Student: The target is a DUF4326 domain-containing protein: MVTKVVNMHKDRHFDIDITRNGMYGNPFILGKDGDRVNVINKFRDWIKGISCQEVEPIRRRSIVESLPSMKDKVLGCVCAPNPCHGDVYVDFIEGVEEIIC

The starting binder is a nanobody: ELQLVESGGGLVQAGGSLTVSCAASGSISSILIMGWSRQAPGKERELVAEIFSDGTTVYADTVKGRFTISRDNAKNTLYLQMNSLKPEDTAMYYCAAEKLGDDGNRGYQYWGQGTQVTVSG

Backbone model:
Amino acid sequence: MVTKVVNMHKDRHFDIDITRNGMYGNPFILGKDGDRVNVINKFRDWIKGISCQEVEPIRRRSIVESLPSMKDKVLGCVCAPNPCHGDVYVDFIEGVEEIIC
Amino acid sequence: ELQLVESGGGLVQAGGSLTVSCAASGSISSILIMGWSRQAPGKERELVAEIFSDGTTVYADTVKGRFTISRDNAKNTLYLQMNSLKPEDTAMYYCAAEKLGDDGNRGYQYWGQGTQVTVSG
């Protein structure tokens, strides 16, 4: 089993909804907080603990604590095949990135 | 606009339980995030719990395991069940909602007037 991201409009099977319908949504808004690359990088730095720690700190901590439970799950988004914050989740879950704080 | 009215506050002994409620003036089924915050005298308002439209929940460390947030979309009501209450839980408890999902507002736009919870002992 591996952790992967699917487009929930194209795939009927996913385990975790990572849209803003739940706690796993990206707090940085495409357009308002930058282009797609910018909001994904802000999300990465936020989860990692490098920057933007004033943004929803309690939700961020809850997400970090839940990362081990997301391993080997199918993450449902609406962005794939375009890049999204789901790719960041996979990086942290699979150990490509590590949490600093 | 959306109005939120808290109720159910009161005086309770340490170790006791209390449920506070928040009635909304309209449908909450489309509301992205609802939550409870509290403010004790001389302290800043702090987030206690949040519940998202998909039912996932987030809790402050100070209340985790003791408090439970829930929402009833059919009754347009948000609840906070508080167990194992401590004197430090004494505060004005505020209900809040974030209605504007994709427009990029971070934070709650609608707030109630609060309900007082006092824990003695």

Where do they meet?

Tutor: The structures and changes in binding described here are all computed, not measured. Numbering runs sequentially along each chain, not by an antibody scheme.

The binder's CDR2 lies against a target loop, with Ser53 and Asp54 hydrogen bonding to target Asn21, and Thr56 to target Met23. Binder Phe52 and Val58 pack between that loop and a target helix bearing Ile58, Arg59 and Ser62. Around this core, Leu32 in CDR1 rests on target Arg20, Arg106 in CDR3 pairs with target Asp33, and framework residues meet the helix. Each trial is compared with the parent, the best design so far.

Student: Is the T56I variant likely to gain or lose affinity?

Tutor: Likely to lose a great deal. The hydroxyl of binder Thr56 bonds to the backbone of target Met23, while the side chain also packs against that residue. Isoleucine has similar branching but no hydroxyl, which may explain why the variant has no reliable predicted pose.

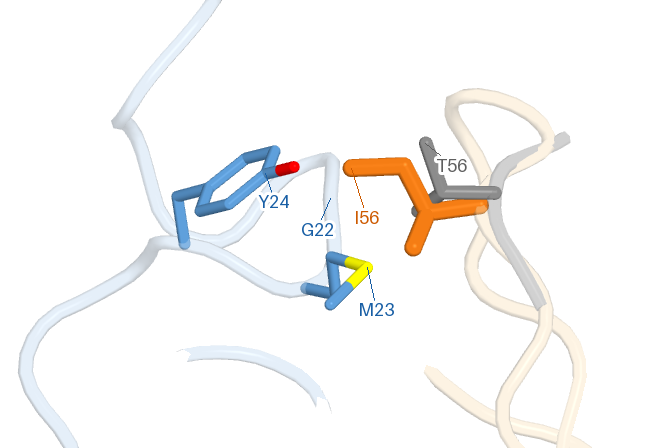
T56I laid onto the parent's pose near target Gly22, Met23 and Tyr24, with the old side chain gray, the new one orange and target residues blue. Each close-up shows one of several predicted models, with close polar atoms joined by dashes; the discussion ignores those that don't recur across predictions.

Student: Is the interaction likely to be reinforced by T56S+V58I+R106S?

Tutor: No, likely badly undermined. Binder position 56 loses a methyl group beside target Met23, position 58 gains one at a packed site, and position 106 loses the charge that pairs with target Asp33. No dependable pose emerges, and the three effects cannot be separated.

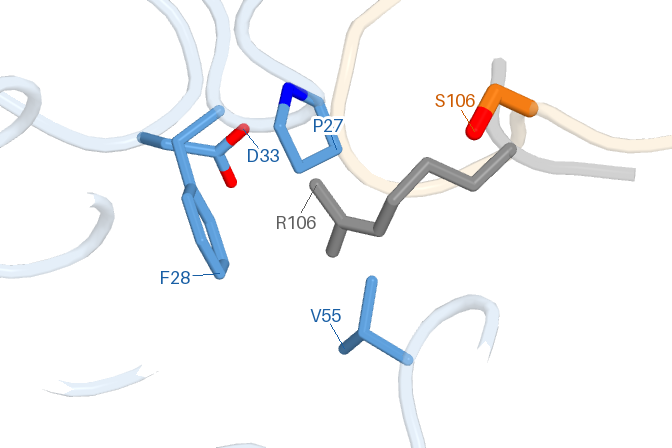
R106S laid onto the parent's pose near target Pro27, Phe28, Asp33 and Val55.

Student: Would L32K+S53F make a stronger or a weaker candidate?

Tutor: Stronger, the prediction suggests, and it becomes the parent. Binder Lys32 exchanges leucine's packing against target Arg20 for a hydrogen bond to target Asn21. Binder Phe53 gives up serine's side-chain bond to Asn21, but keeps the backbone bond and packs against that residue. Fuller engagement of Asn21 may help, though neither replacement can take the credit alone.

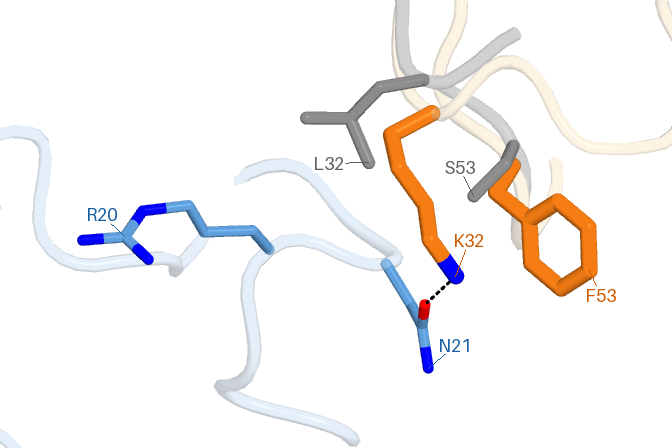
L32K+S53F beside target Arg20 and Asn21.

Student: Consider R106M. Does it raise, lower or preserve binding?

Tutor: It lowers predicted binding. Methionine is long but uncharged, so the salt bridge to target Asp33 disappears and the new side chain finds no lasting contact. Binder Lys99 gains a salt bridge with target Glu56, apparently too little to compensate.

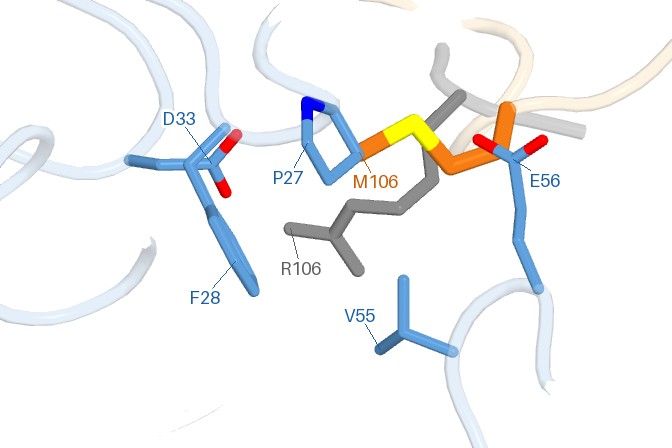
R106M near target Pro27, Phe28, Asp33, Val55 and Glu56.

Student: Does the D54Q variant outperform the parent?

Tutor: No, it is predicted to underperform by a wide margin. Binder Asp54 packs against target Asn21, and their backbones share a hydrogen bond. It also lies near target Asp17, so removing its negative charge might seem helpful, yet the variant cannot be placed with confidence. Perhaps the short aspartate supports the shape of the CDR2 turn.

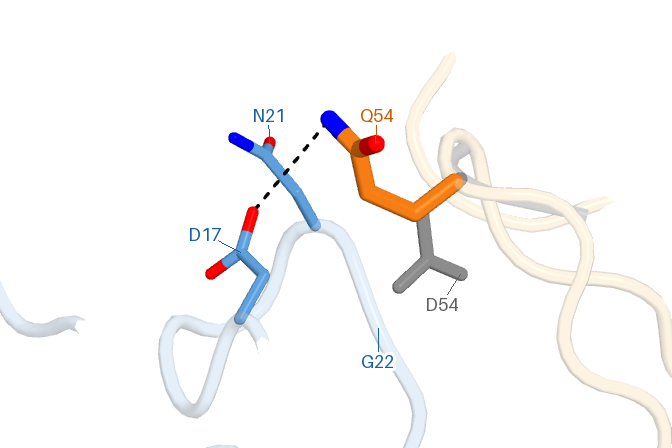
D54Q beside target Asp17, Asn21 and Gly22.

Student: Would you keep R106S or drop it?

Tutor: Drop it; modelled binding suffers greatly. The salt bridge from binder Arg106 to target Asp33 is gone, and serine merely grazes target Lys32. Together with the milder loss for methionine, this suggests that both charge and reach matter.

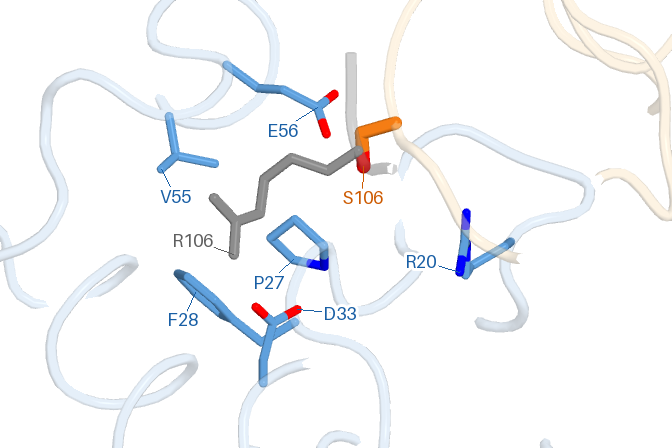
R106S with nearby target residues including Pro27, Phe28, Asp33 and Glu56.

Student: Should we expect T56L to gain or lose affinity?

Tutor: Expect it to lose affinity. Binder Leu56 packs against target Met23 and Tyr24 but cannot make threonine's hydrogen bond. The backbone bonds from binder Phe53 and Asp54 to target Asn21 also vanish, so the hydroxyl may help align this whole stretch of CDR2.

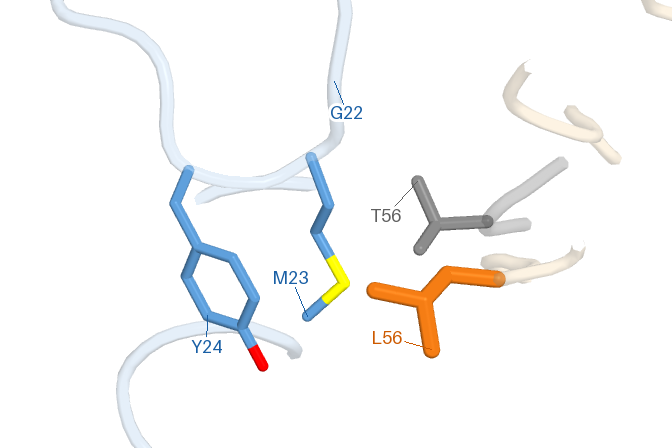
T56L beside target Gly22, Met23 and Tyr24.

Student: Is D54L+T57M+R106K likely to reinforce the interaction?

Tutor: No, it is predicted to undermine it severely. In the parent, binder Asp54 holds target Asn21, Thr57 brushes target Met23, and Arg106 pairs with target Asp33. The variant has no trustworthy pose to compare. Lysine retains the positive charge, and losing Asp54 is costly in D54Q, so D54L is a plausible but unproven cause.

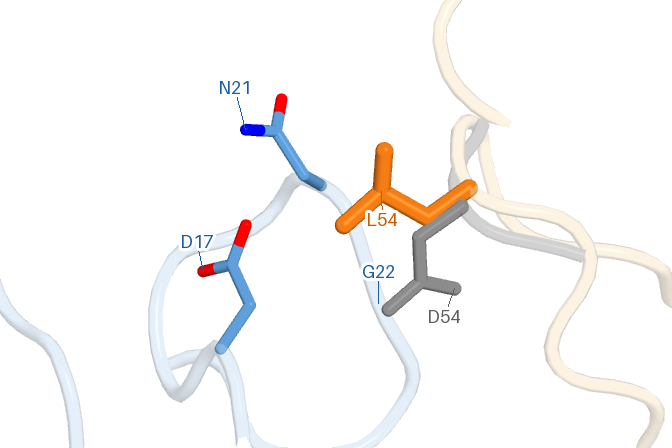
D54L laid onto the parent's pose near target Asp17, Asn21 and Gly22.

Student: Would D54G+Y59D be stronger or weaker?

Tutor: Much weaker, by prediction, with no settled pose. Glycine removes the binder side chain lying against target Asn21 and may loosen the turn. Aspartate puts a charge where binder Tyr59 lightly touches the hydrophobic target Ile58. Either could contribute.

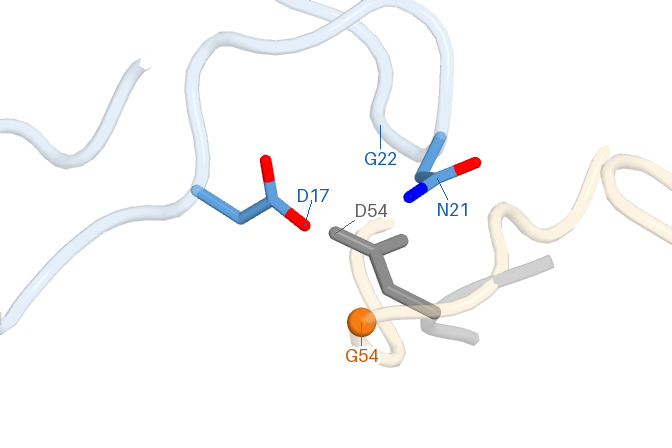
D54G beside target Asp17, Asn21 and Gly22.

Student: Take F53R. Does binding rise, fall or hold?

Tutor: It is computed to rise, making this the parent. Binder Arg53 keeps the backbone bond to target Asn21 but loses the ring's packing, while binder Asp54 now packs against target Gly22. A backbone bond can survive very different side chains, though these contacts do not clearly explain the gain.

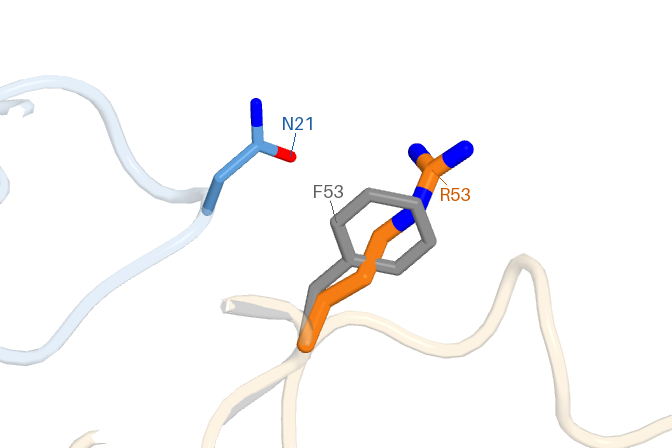
F53R beside target Asn21.

Student: Is it fair to say that R106E outperforms the parent?

Tutor: No, its predicted binding falls far short. In this parent, binder Arg106 only skims target Val55. Glutamate forms a salt bridge with target Lys32, while the binder's own Lys32 loses the packing it has against target Arg20 in the parent. A negative charge may be unwelcome near target Asp33 and Glu56, even with a new partner.

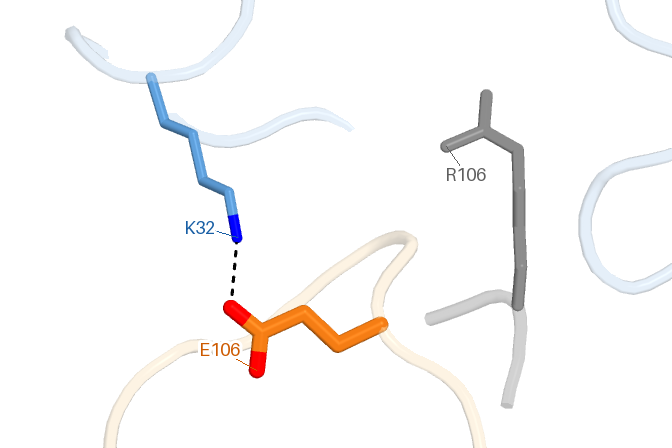
R106E near target Lys32, with the parent laid onto the variant's pose.

Student: Would you keep or drop V58P+Y59E+G101A?

Tutor: Drop it; predicted binding suffers. Binder Pro58 retains most of valine's packing but loses target Ser62, and Glu59, like the tyrosine before it, makes only glancing contact. Binder Ala101 lacks glycine's backbone bond to target Lys32. Elsewhere, binder Ala60 gains packing against target Ile58, while binder Lys32 leaves target Arg20. The losses seem to outweigh the gain, but no single cause is isolated.

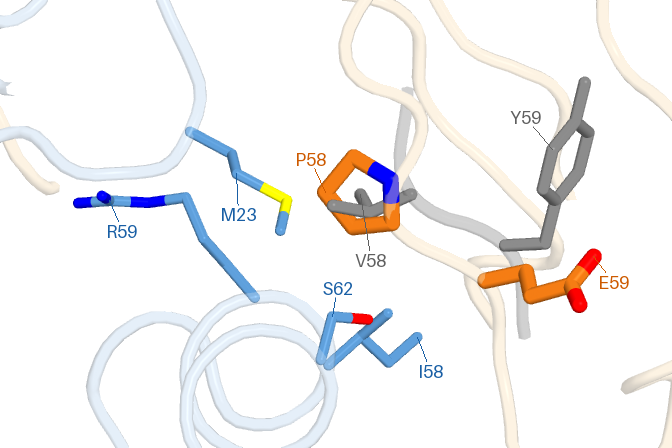
V58P+Y59E beside target Met23, Ile58, Arg59 and Ser62.

Student: Is K32W+G101Q+N105T likely to gain or lose affinity?

Tutor: Likely to gain, and it becomes the parent. Binder Trp32 packs against target Arg20 and adds a hydrogen bond to its backbone, as suits a broad ring carrying an NH group. Binder Gln101 loses glycine's backbone bond to target Lys32, but Thr105 bonds to that lysine, where Asn105 has no stable contact. Binder Arg53 also adds a bond to target Asn21, while Arg106 comes near the similarly charged target Arg59. The benefit belongs to the replacements as a set.

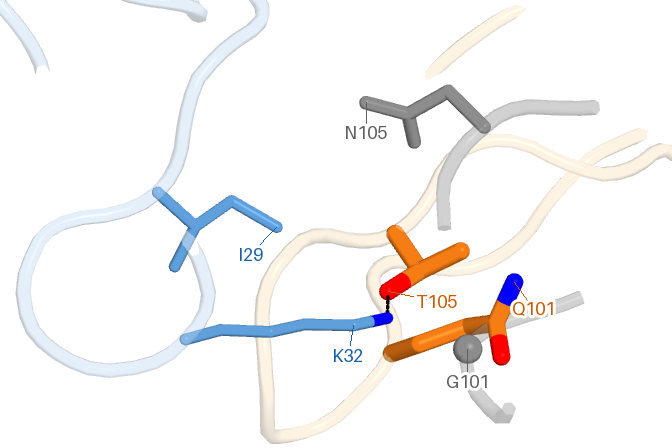
G101Q+N105T near target Ile29 and Lys32, with the parent laid onto the variant's pose.

Student: Would T56S+V58L+T105Q reinforce the interaction?

Tutor: No, it is expected to weaken it greatly. Binder Ser56 preserves threonine's contacts with target Met23, but Leu58 loses the packing against target Ile58 and Ser62. Target Lys32 loses both its hydrogen bond from binder position 105 and its salt bridge with binder Asp103. These losses probably outweigh any relief from binder Glu50 no longer lying near target Glu56.

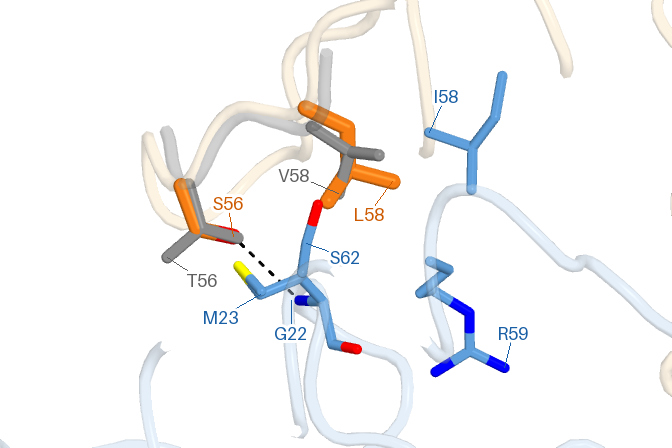
T56S+V58L beside target Gly22, Met23, Ile58, Arg59 and Ser62.

Student: Would R53F be a stronger or a weaker candidate?

Tutor: Stronger, it seems from the prediction, so it is the new parent. Binder Phe53 keeps the backbone bond to target Asn21 and exchanges arginine's additional hydrogen bond for packing. This reverses F53R, which is favored in the earlier parent. The preference may depend on the surroundings, which now include binder Trp32, but the contacts do not settle that.

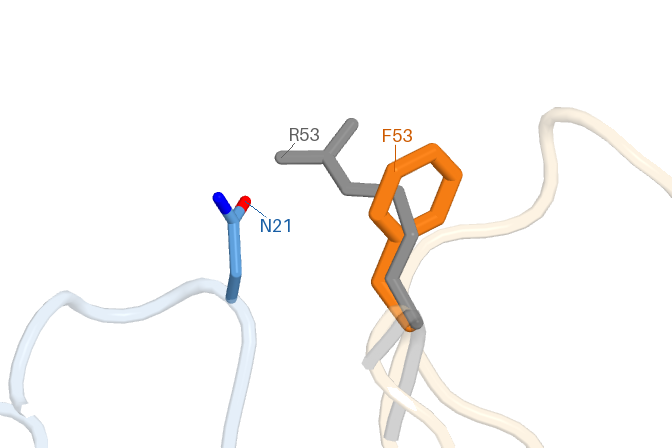
R53F beside target Asn21.

Student: Consider F52A. Does it raise, lower or preserve binding?

Tutor: It sharply lowers predicted binding. The ring of binder Phe52 spans target Gly22, Met23 and Arg59, touching both loop and helix. Alanine's methyl group presumably leaves that space unfilled, and no convincing pose remains.

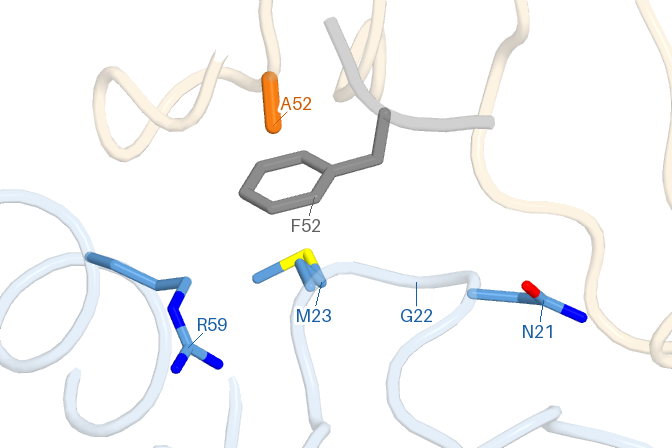
F52A beside target Asn21, Gly22, Met23 and Arg59.

Student: Does W32Y outperform the parent?

Tutor: No, predicted performance is about on par, and the parent keeps Trp32. Binder Tyr32 likewise packs against target Arg20 and bonds to its backbone, and it adds hydrogen bonds to target Asn21 without an evident benefit. Either aromatic side chain with a hydrogen bond donor seems to serve.

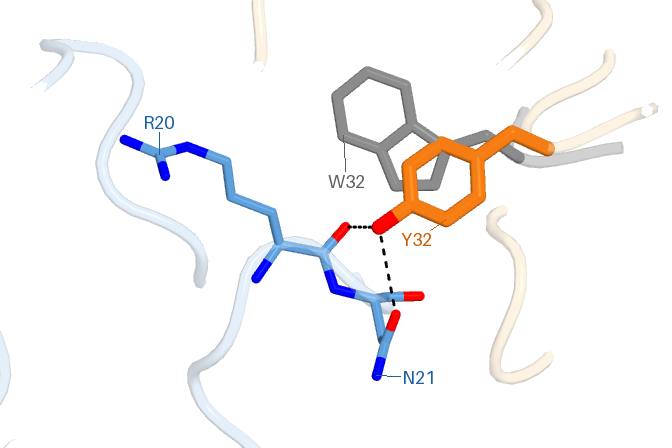
W32Y beside target Arg20 and Asn21.

Student: Is V58Y+Y59N one to keep or drop?

Tutor: Drop it; computed binding suffers heavily, and the pose becomes uncertain. Binder Val58 fits among target Met23, Ile58, Arg59 and Ser62, where tyrosine may be too bulky. Binder Tyr59 only brushes the helix, but its replacement could also contribute.

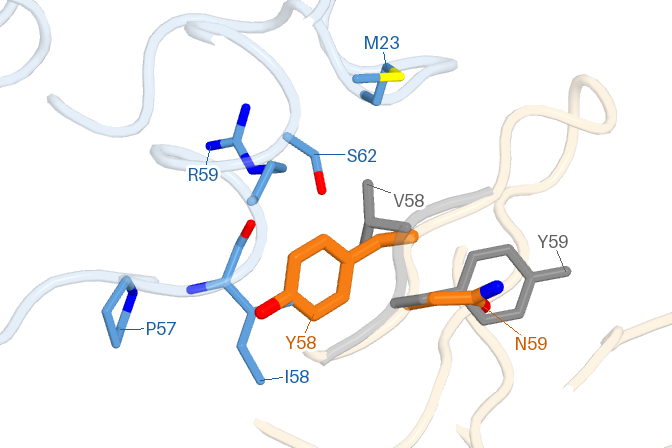
V58Y+Y59N laid onto the parent's pose near target Met23, Ile58, Arg59 and Ser62.

Student: Is D54Y likely to gain or lose affinity?

Tutor: Likely to lose a lot. Binder Asp54 sits against target Asn21 and Gly22, and with tyrosine there the complex has no reliable arrangement. As with glutamine, removing the like charge near target Asp17 brings no net benefit, again suggesting that the turn depends on aspartate's shape or bonding.

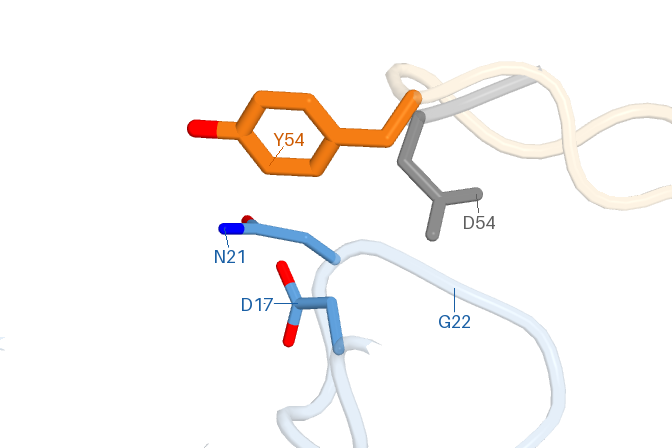
D54Y laid onto the parent's pose near target Asp17, Asn21 and Gly22.

Student: Which design is best overall?

Tutor: The one carrying L32W+S53F+G101Q+N105T relative to the start. It is predicted to bind far better than the starting design, and its interface is modelled with confidence. Its sequence is: ELQLVESGGGLVQAGGSLTVSCAASGSISSIWIMGWSRQAPGKERELVAEIFFDGTTVYADTVKGRFTISRDNAKNTLYLQMNSLKPEDTAMYYCAAEKLQDDGTRGYQYWGQGTQVTVSG

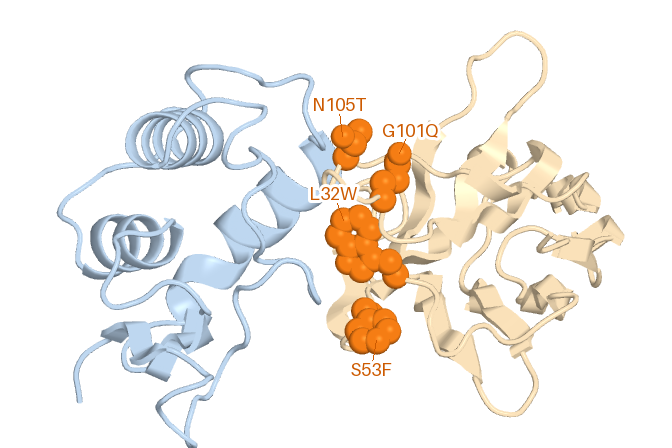
The whole final complex, with the target pale blue, the binder pale orange and side chains that differ from the start as orange spheres.

Student: What does this target want from a binder?

Tutor: The predictions favor a CDR2 closely fitted to target Asn21 through Met23 and the neighboring helix. On the binder, that means an aromatic Phe52, a short Asp54, a hydroxyl-bearing Thr56 and a compact, hydrophobic Val58, although position 58 is only varied alongside others. Position 53 bonds through its backbone and accepts more variety, with phenylalanine preferred in the final setting.

Around that core, they favor tryptophan or tyrosine at binder position 32 against target Arg20, and a long, positive Arg106, which pairs with target Glu56 in the final design. That design also holds target Lys32 with binder Asp103 and Thr105. From the framework, Leu47 and Ala60 pack against target Ile58, and Lys64 pairs with target Glu65.

The predictions argue against trimming binder Phe52 to alanine, putting a purely hydrophobic side chain at 56, neutralizing or reversing the charge at 106, and probably adding bulk at 58. They also favor leaving binder Asp54 in place, despite the like charge beside it.